# Substitutions in a minibinder against an HTH arsR-type protein

The target was a bacterial HTH arsR-type domain-containing protein.

Target sequence: MITDSEMDGVFQALAHATRREILDHLRDEPGIPVGQLAKKFDVSRIAVMAHLSVLERANLIVSEKDGRTRKLYLNAVPIQQIHQRWTDSFSEHFASRVTTLKQAAEQAAKQGE

Starting binder sequence: SDEDEEAIEELIEALRAAKKAGGSGAAREIIDKMEDDFDEMAEQFEKKVEKRVKDGGGGDDAAAIMVEFVKIVVKRLREMFSKELEAVEKAINQ

Computed backbone of the complex, before any changes:
């Protein structure tokens, strides 16, 4: 299960438009070489590499070395874990609330008899 | 989830009993309370995310992005929840 610290790291990594755009490209072109990816941006290659380091530390991308080429892949697992954690929290909360509201509805039915 | 489905079925049975005894106004009131509760919980999540990002040094811009992500997730869950409750209400009113 994703920890609070890991989740904060994901949010911090997503808090930059260029990094979100990088992730969009990796979704659309799995395995794109770093050099080809960098050409899609108006910033320097060094700036792209710095963004990739931030994403890698947040576990949002994985890379695979193929000779002299570094290929990049989106890793959606941390985002899916955040979504699941929040979905589970809402589900647990509403299971309790449904029980309470069912009791209230049963009480109202008795009063209307 | 299976727990959510069982809870929804129990709610349907309770609302049918309330309709038989007191009419459909009680069912709508209960559904409205559940939706308000969801919205309150969503607001609490947004505040928690904003505080966590600010306390972690992300600043106002990072907090705004994270709150927007929470809003996207919550909006989808809210739509699914509302559709389930509307189906329950229709089943009771048949």
């Amino acid at each position: 299960m994703i920890t609070d610290s890991e989740m904060d790291g994901v949010f911090q990594a997503l808090a930059h438009a260029t990094r979100r755009e990088i992730l969009d490209h990796l979704r659309d072109e799995p395995g794109i070489p770093v050099g080809q990816l960098a050409k899609k941006f108006d910033v320097s290659r060094i700036a792209v590499m710095a963004h990739l380091s931030v994403l890698e530390r947040a576990n949002l991308i994985v890379s695979e070395k193929d000779g002299r080429t570094r290929k990049l892949y989106l890793n959606a697992v941390p985002i899916q874990q955040i979504h699941q954690r929040w979905t589970d929290s809402f589900s647990e909360h509403f299971a309790s609330r449904v029980t309470t509201l069912k009791q209230a509805a049963e009480q109202a039915a008795k009063q209307g008899e | 989830s299976d727990e959510d489905e069982e809870a929804i079925e129990e709610l349907i049975e309770a609302l049918r009993a309330a309709k038989k005894a007191g009419g459909s106004g009680a069912a709508r009131e209960i559904i409205d309370k559940m939706e308000d509760d969801f919205d309150e919980m969503a607001e609490q999540f947004e505040k928690k995310v904003e505080k966590r990002v600010k306390d972690g040094g992300g600043g106002d811009d990072a907090a705004a992005i994270m709150v927007e992500f929470v809003k996207i997730v919550v909006k989808r869950l809210r739509e699914m929840f509302s559709k389930e409750l509307e189906a329950v209400e229709k089943a009771i009113n048949q």

Every structure and binding outcome here was predicted from a modelled interface, and none was measured.

## Mutant 1

With binder substitutions Ala18 to Val and Ile65 to Leu, predicted target engagement was comparable to the starting design's. On helix 1, the larger Val18 settled against target Ala105 and Ala109, which alanine had only grazed. On helix 3, Leu65 lost target Ala15 and only brushed Arg20. Gain and loss may have cancelled, and the starting design remained the incumbent.

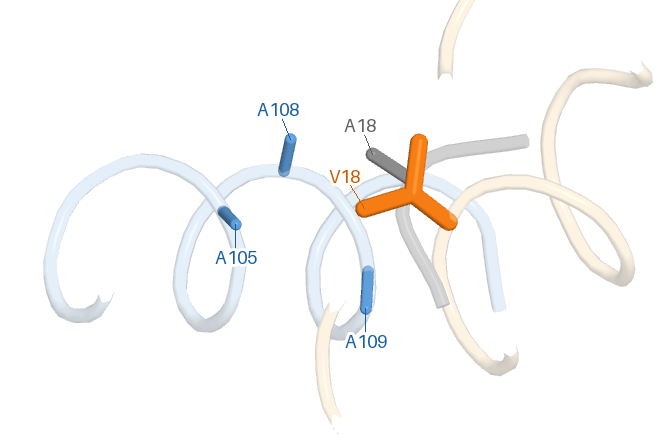
Binder Ala18 to Val, with the old side chain gray, the new one orange, and target Ala105, Ala108 and Ala109 blue. Dashes in these pictures mark polar contacts in a single prediction; the text counts only contacts that most of the models share.

## Mutant 2

Given Met34 to Phe, Gln44 to Glu, Gly58 to Leu and Leu77 to Gln, the binder was predicted to hold the target far more tightly. On helix 2, Met34 had reached only target Leu101, whereas the phenyl ring also met Phe94, Arg97 and Val98. Leu58 gave a loop new packing against target Asp8 and Gln12, and nearby binder Ala62 and Ile65 picked up target Phe11.

Glu44 made no lasting contact, and Gln77 kept leucine's contact with target Phe90. Added nonpolar surface at 34 and 58 seemed the likeliest explanation, though neither was tested alone. All four substitutions were carried forward.

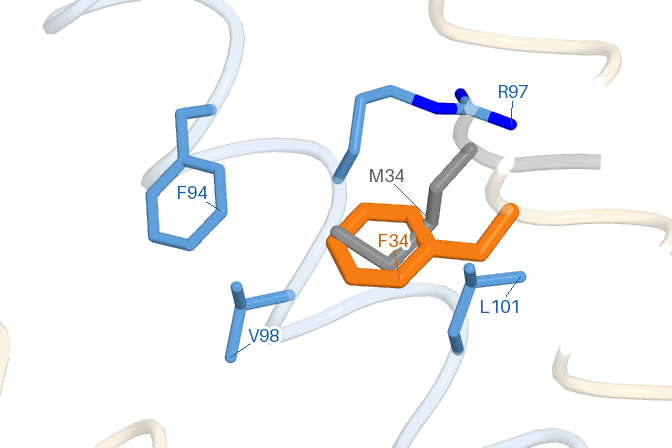
Binder Met34 to Phe among target Phe94, Arg97, Val98 and Leu101.

## Mutant 3

The outcome of Asp4 to Leu was a predicted gain in binding. Near the start of helix 1, aspartate had only skimmed target Ala95, while leucine lay against Ser91, Phe94 and Ala95. This mostly nonpolar patch probably suited a hydrocarbon better than a carboxylate, which is costly to strip of water. Further along, the helix gained contacts with target Val98, Lys102 and Ala109. Leu4 joined the incumbent.

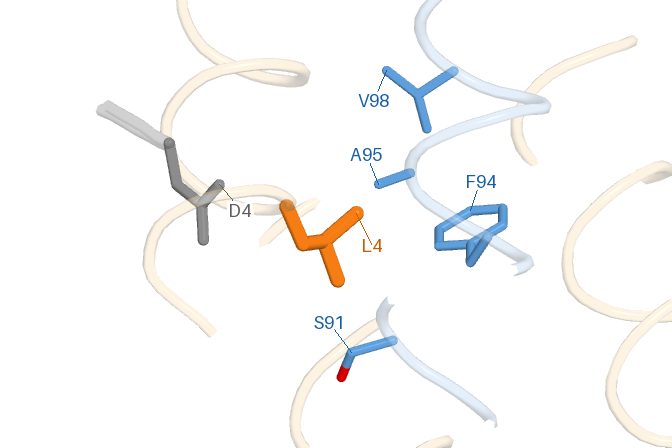
Binder Asp4 to Leu near target Ser91, Phe94, Ala95 and Val98, with the old binder laid onto the new pose.

## Mutant 4

The Glu10 to Gln and Val70 to Phe mutant showed reduced predicted binding and was dropped. Gln10 still touched target Lys102 but lacked the charge for the salt bridge. Phe70 kept target Trp86 and added Phe90, while binder Phe38 lost that same Phe90. The missing charge pair, crowding by the new ring, or both could have been responsible.

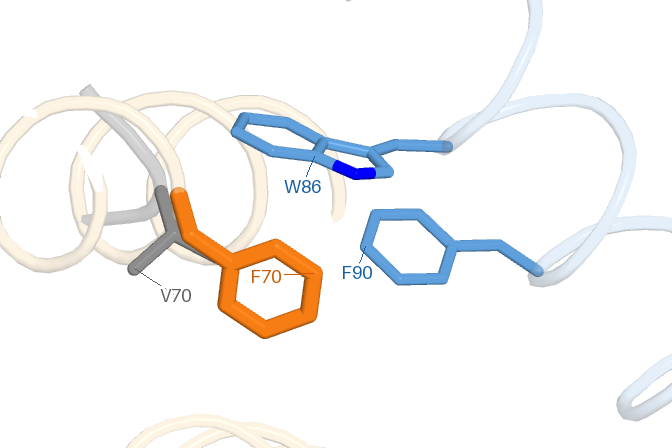
Binder Val70 to Phe beside target Trp86 and Phe90.

## Mutant 5

Ala21 to His, Arg52 to Tyr, Met66 to Ser and Gln77 to Pro sent predicted binding sharply downward. His21 added target Glu113, but Tyr52 traded the salt bridge with target Asp8 for a hydrogen bond and contact with Met7. Ser66 offered target Phe11 and Trp86 less nonpolar surface, and Pro77, though still against target Phe90, may have strained helix 3. The incumbent stood.

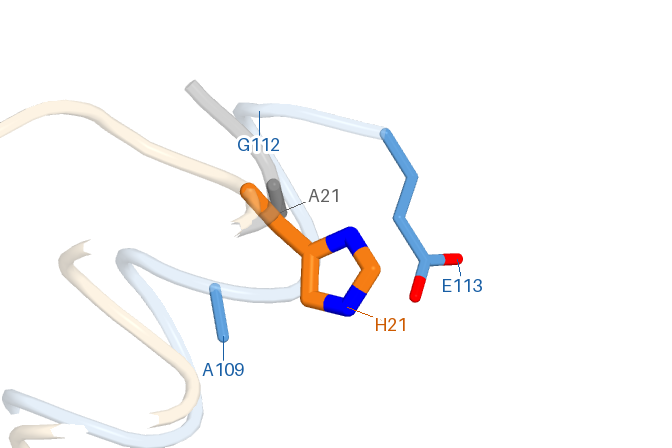
Binder Ala21 to His near target Ala109, Gly112 and Glu113.

## Mutant 6

The predicted effect of Ala62 to Lys was a large reduction in target engagement. Alanine on helix 3 had sat against target Phe11 and Gln12; lysine left Phe11 and lay along Gln12 and Ala15. Binder Leu58 also lost target Gln12. The site appeared too snug for a long, charged side chain, and Ala62 was retained.

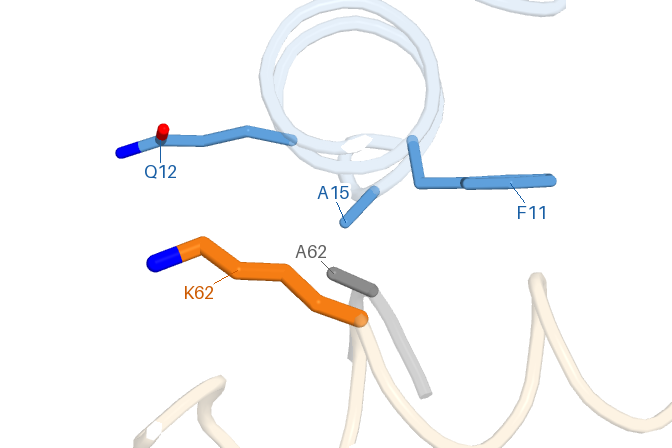
Binder Ala62 to Lys with target Phe11, Gln12 and Ala15.

## Mutant 7

With Ala18 to Ile, Ala21 to Gly, Val49 to Pro and Met66 to Asp, the target was expected to be held far more weakly. The binder could not be placed reliably, so its new contacts were unknown. Glycine and proline tend to destabilize helices, and aspartate put a charge where methionine had covered target Phe11 and Trp86. Any of these could have contributed, and nothing was kept.

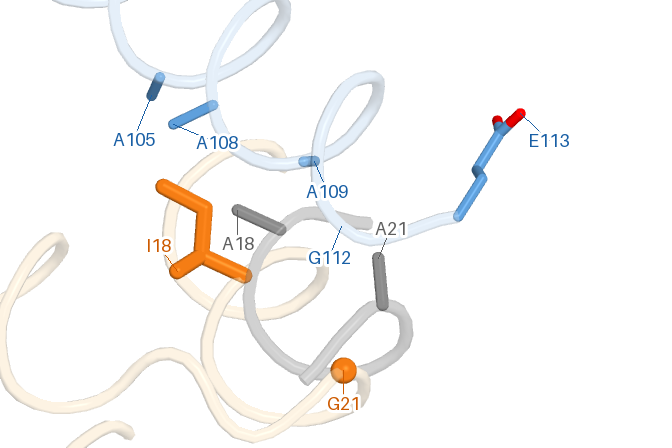
Binder Ala18 to Ile and Ala21 to Gly, with target Ala105, Ala109 and Gly112.

## Mutant 8

Ser1 to Asn resulted in a predicted loss of binding and was discarded. At the binder's N terminus, asparagine rested on target Ser91, which serine had scarcely reached. Elsewhere, binder Arg52 gained target Asp4 and binder Met41 lost target Arg97. These contacts did not clearly explain the decline.

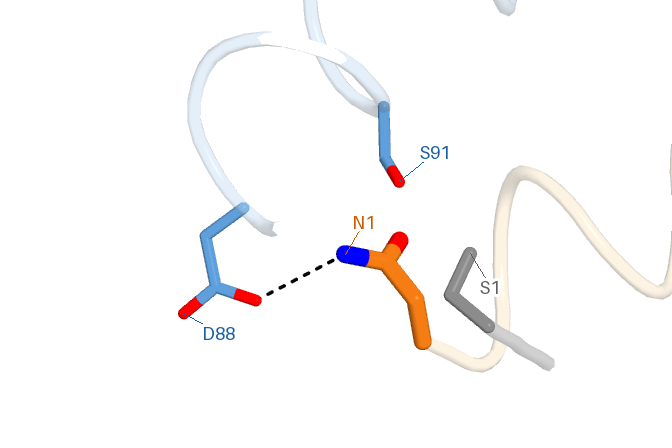
Binder Ser1 to Asn near target Asp88 and Ser91.

## Mutant 9

The mutant combining Phe34 to Tyr and Leu58 to Glu showed greatly reduced predicted binding. Tyr34 preserved the ring's contacts with target Phe94, Val98 and Leu101. Glu58, however, left target Asp8 and Gln12, plausibly repelled by the aspartate, and binder Ala62 lost target Phe11. This pointed toward the loop, without excluding a cost for burying the tyrosine hydroxyl. Neither was adopted.

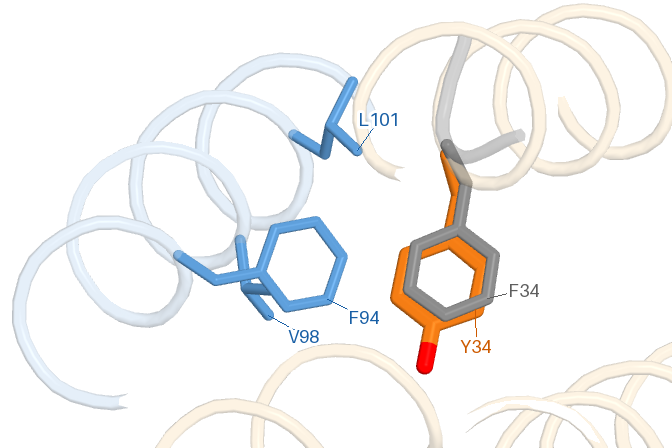
Binder Phe34 to Tyr among target Phe94, Val98 and Leu101.

## Mutant 10

After Met41 to Leu, Ala63 to Val, Met66 to Lys and Gln77 to Leu, predicted binding fell steeply. Leu41 exchanged target Arg97 for Phe94, Val63 stayed off the interface, and Leu77 kept target Phe90. Lys66 was the chief suspect, since it lost target Phe11 and nearly left Trp86, while binder Ile65 and Phe69 also shed packing. The incumbent was unchanged.

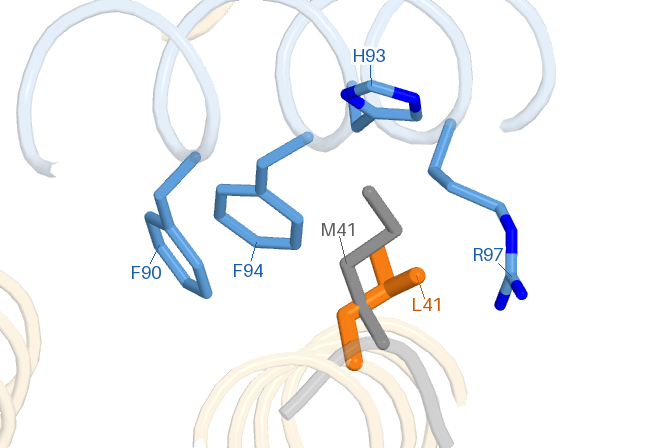
Binder Met41 to Leu with target Phe90, His93, Phe94 and Arg97.

## Mutant 11

Together, Met41 to Gln, Ala42 to Phe, Glu44 to Met and Ile65 to Val reduced modelled target engagement. Polar Gln41 gave up target Phe90 and His93 for Phe94, and the bulkier Phe42 found no partner beyond target Phe90. Met44 lost the salt bridge that Glu44 had by then formed with target Arg97, and the shorter Val65 no longer reached target Ala15. No single cause could be separated, and all were dropped.

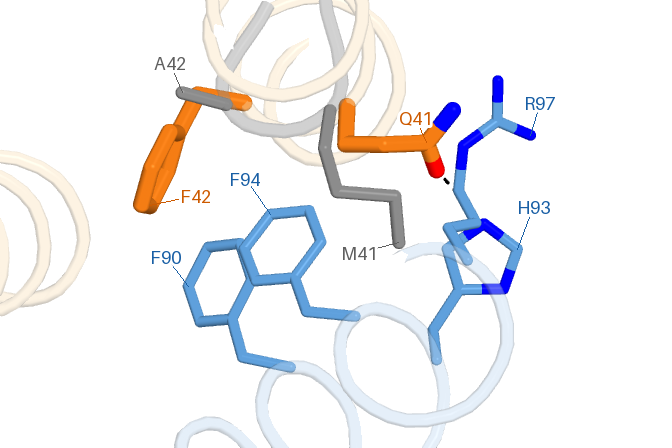
Binder Met41 to Gln and Ala42 to Phe beside target Phe90, His93, Phe94 and Arg97.

## Mutant 12

A binder carrying Ser1 to Glu, Glu10 to Tyr, Leu11 to Gln and Phe81 to Tyr was predicted to grip far more weakly. The pose shifted. Leu11 had nestled among target Val98, Leu101 and Lys102, whereas glutamine hydrogen-bonded to target Arg97. Glu1 and Tyr10 had no stable partners, and binder Leu4 left its patch. Tyr81 added target Val98, apparently too little to offset the unseating of helix 1. The incumbent stayed.

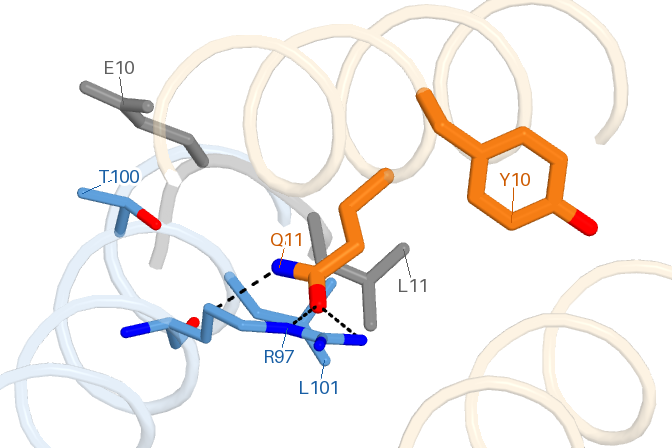
Binder Leu11 to Gln and Glu10 to Tyr near target Arg97, Thr100 and Leu101, with the old binder laid onto the new pose.

## Mutant 13

The outcome of Met41 to Leu and Arg76 to Glu was a predicted gain in binding. Leu41 again swapped target Arg97 for Phe94 while keeping Phe90 and His93, giving it aromatic surroundings suited to leucine. On helix 3, Arg76 had only brushed target His83, whereas glutamate lay against the imidazole and hydrogen-bonded to it.

Either could have supplied the gain, and both entered the incumbent. The result also suggested that the loss in mutant 10 had come from substitutions other than Leu41.

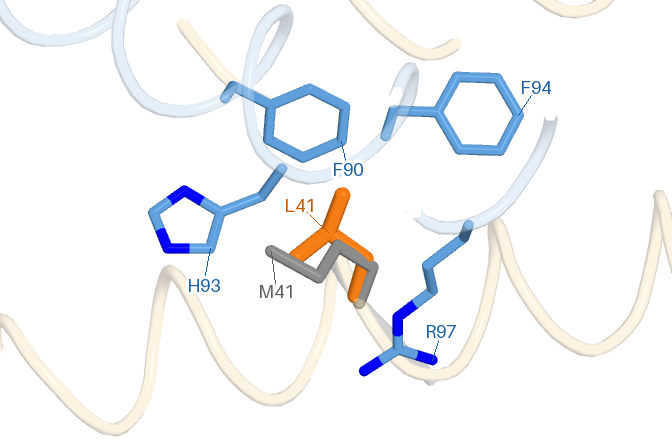
Binder Met41 to Leu among target Phe90, His93, Phe94 and Arg97.

## Mutant 14

The Asp55 to Ala and Met66 to Arg mutant showed essentially unchanged predicted binding and was not adopted. Position 55 had no lasting target contact in either form. Unlike the earlier lysine, Arg66 kept methionine's packing with target Phe11 and Trp86, and it formed a salt bridge with target Asp8. A charge thus seemed tolerable here when it had a partner and the rings stayed covered.

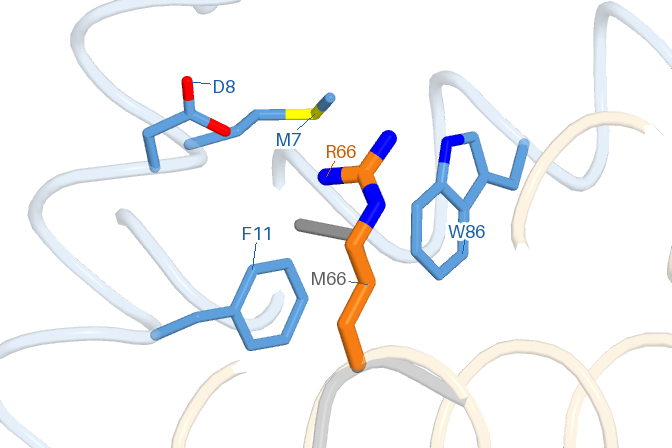
Binder Met66 to Arg with target Met7, Asp8, Phe11 and Trp86.

## Mutant 15

Leu11 to Ile and Leu41 to Lys moved predicted binding far downward, and neither was kept. The beta-branched Ile11 retained target Leu101 but lost Val98 and Lys102, suggesting that shape mattered as well as hydrophobicity. Lys41 gained a hydrogen bond to target Ser89 but lost Phe94. Binder Leu4, Lys33 and Phe34 also lost packing, so the damage may have spread.

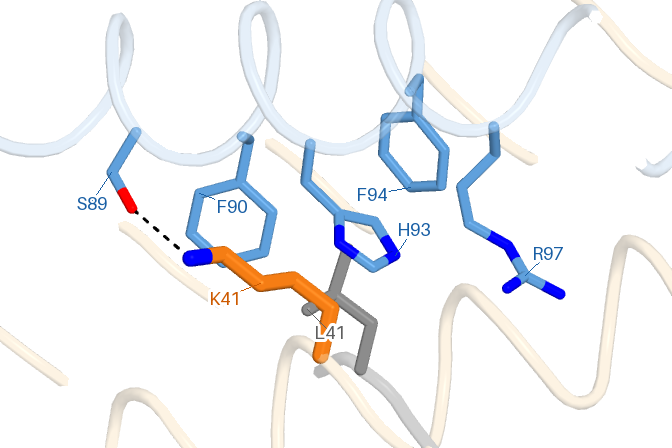
Binder Leu41 to Lys near target Ser89, Phe90, His93 and Phe94.

## Mutant 16

Under Ser1 to Asp, Lys33 to Leu, Ala62 to Met and Glu76 to Thr, computed target engagement was far below the incumbent's. No trustworthy bound arrangement emerged. Methionine may have overfilled the space by target Phe11, as lysine seemed to, and threonine may have been too short to reach target His83. The mutant was set aside.

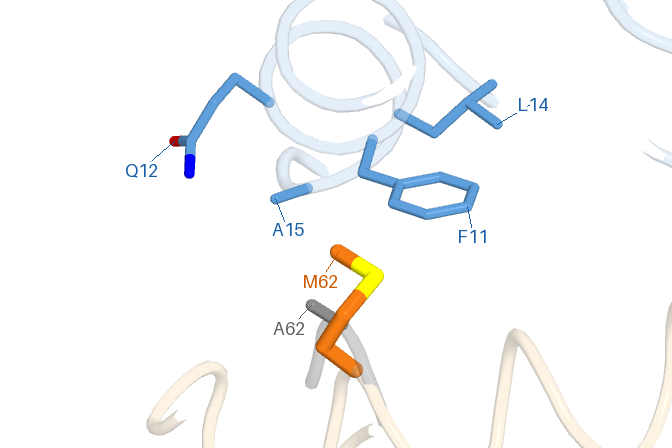
Binder Ala62 to Met with target Phe11, Gln12, Leu14 and Ala15.

## Mutant 17

With Ala14 to Trp, Asp37 to Tyr, Asp61 to Trp and Glu76 to Gln, the predicted hold on the target was much weaker. Trp14 and Trp61 merely retained target Ala105 and Ala15, respectively, while Tyr37 added target Leu101. Gln76 kept the hydrogen bond to target His83 without the packing. Helix 1 lost contacts with target Ala95, Val98 and Lys102, perhaps levered away by Trp14. None was retained.

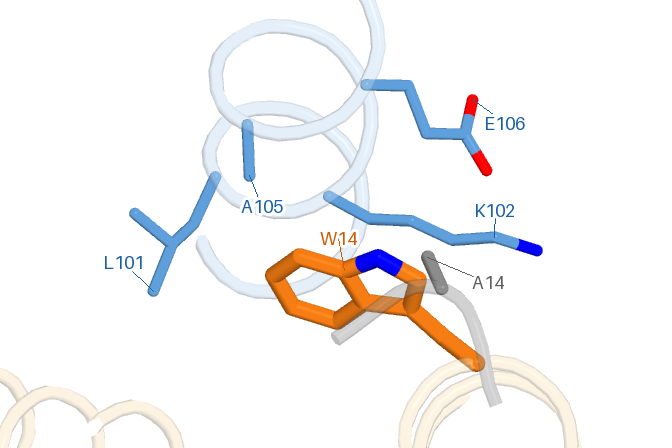
Binder Ala14 to Trp near target Leu101, Lys102, Ala105 and Glu106.

## Mutant 18

Glu40 to Met, Ile65 to Val, Met66 to Asp and Phe69 to Gln produced a large predicted loss of binding. The modelled complex was too uncertain to read. Phe69 had spanned target Phe11, Ile79, Ile82, His83 and Trp86, so polar residues at 66 and 69 probably undermined a hydrophobic cluster. Met40 also could not preserve the salt bridge with target Arg97. The incumbent stood.

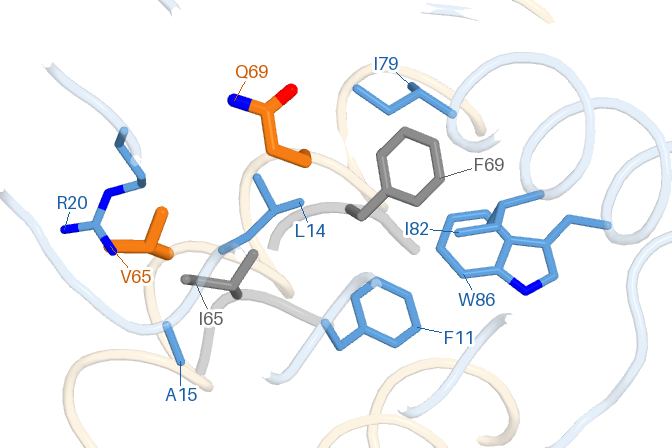
Binder Phe69 to Gln and Ile65 to Val, with target Phe11, Leu14, Ile79, Ile82 and Trp86.

## Mutant 19

The Arg52 to Ala and Ile65 to Arg mutant showed reduced predicted binding and was dropped. Ala52 gave up the salt bridge to target Asp8. Arg65 kept target Leu14 but lost Phe11 and Ala15, and brought its positive charge close to target Arg20. Lost attraction, lost packing and new repulsion were all plausible causes.

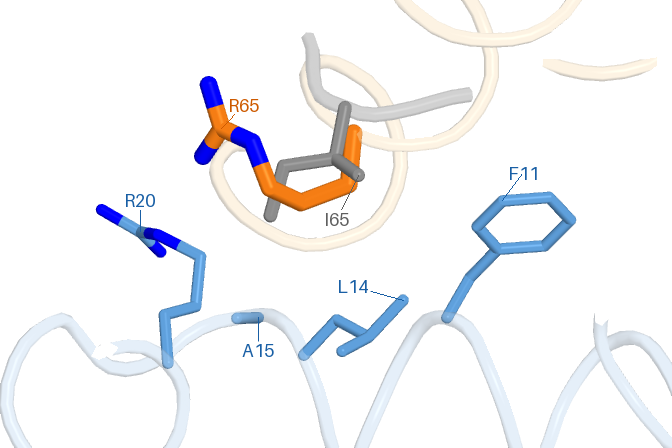
Binder Ile65 to Arg beside target Phe11, Leu14, Ala15 and Arg20.

## The final design

Mutant 13 was the overall best, with a confidently modelled interface and far better predicted binding than the start. It carried Asp4 to Leu, Met34 to Phe, Met41 to Leu, Gln44 to Glu, Gly58 to Leu, Arg76 to Glu and Leu77 to Gln.

Final binder sequence: SDELEEAIEELIEALRAAKKAGGSGAAREIIDKFEDDFDELAEEFEKKVEKRVKDGGLGDDAAAIMVEFVKIVVKEQREMFSKELEAVEKAINQ

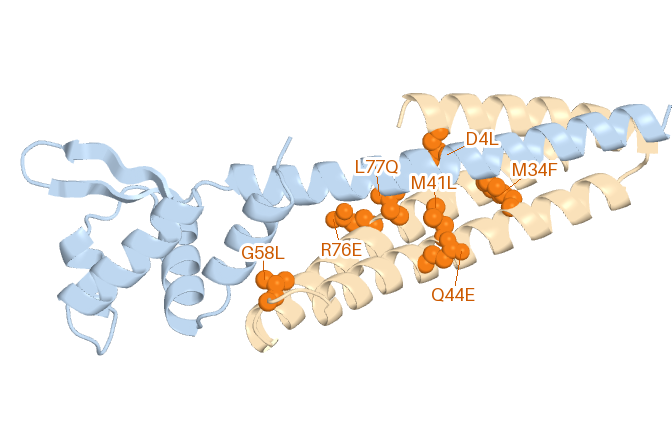
The final complex, with the target pale blue, the binder pale orange and side chains that differ from the start as orange spheres.

## What the predictions favored

The predictions favored close nonpolar packing along the target's helical stretch from Trp86 to Ala109. The binder supplied it through leucines at 4, 11 and 41 and phenylalanines at 34, 38, 45 and 81. Only Leu4 was shown to help by itself, and Phe38 and Phe45 were never varied. Around target Phe11, the favored arrangement was Leu58 in the binder's loop, a small Ala62, and hydrophobic Ile65, Met66 and Phe69, with arginine apparently tolerated at 66.

Beside these patches, the favored polar residues had matching partners: binder Glu10 with target Lys102, binder Glu40 and Glu44 with target Arg97, binder Arg52 with target Asp8, and binder Glu76 with target His83.

Single substitutions argued against lysine at binder position 62 and asparagine at 1. Less directly, combined mutants argued against proline within helices, bulky rings at 14 and 70, an acid at 58, a positive charge at 65, short polar residues or lysine at 66, polar residues at 41 and 69, replacing Leu11, and giving up the salt bridges.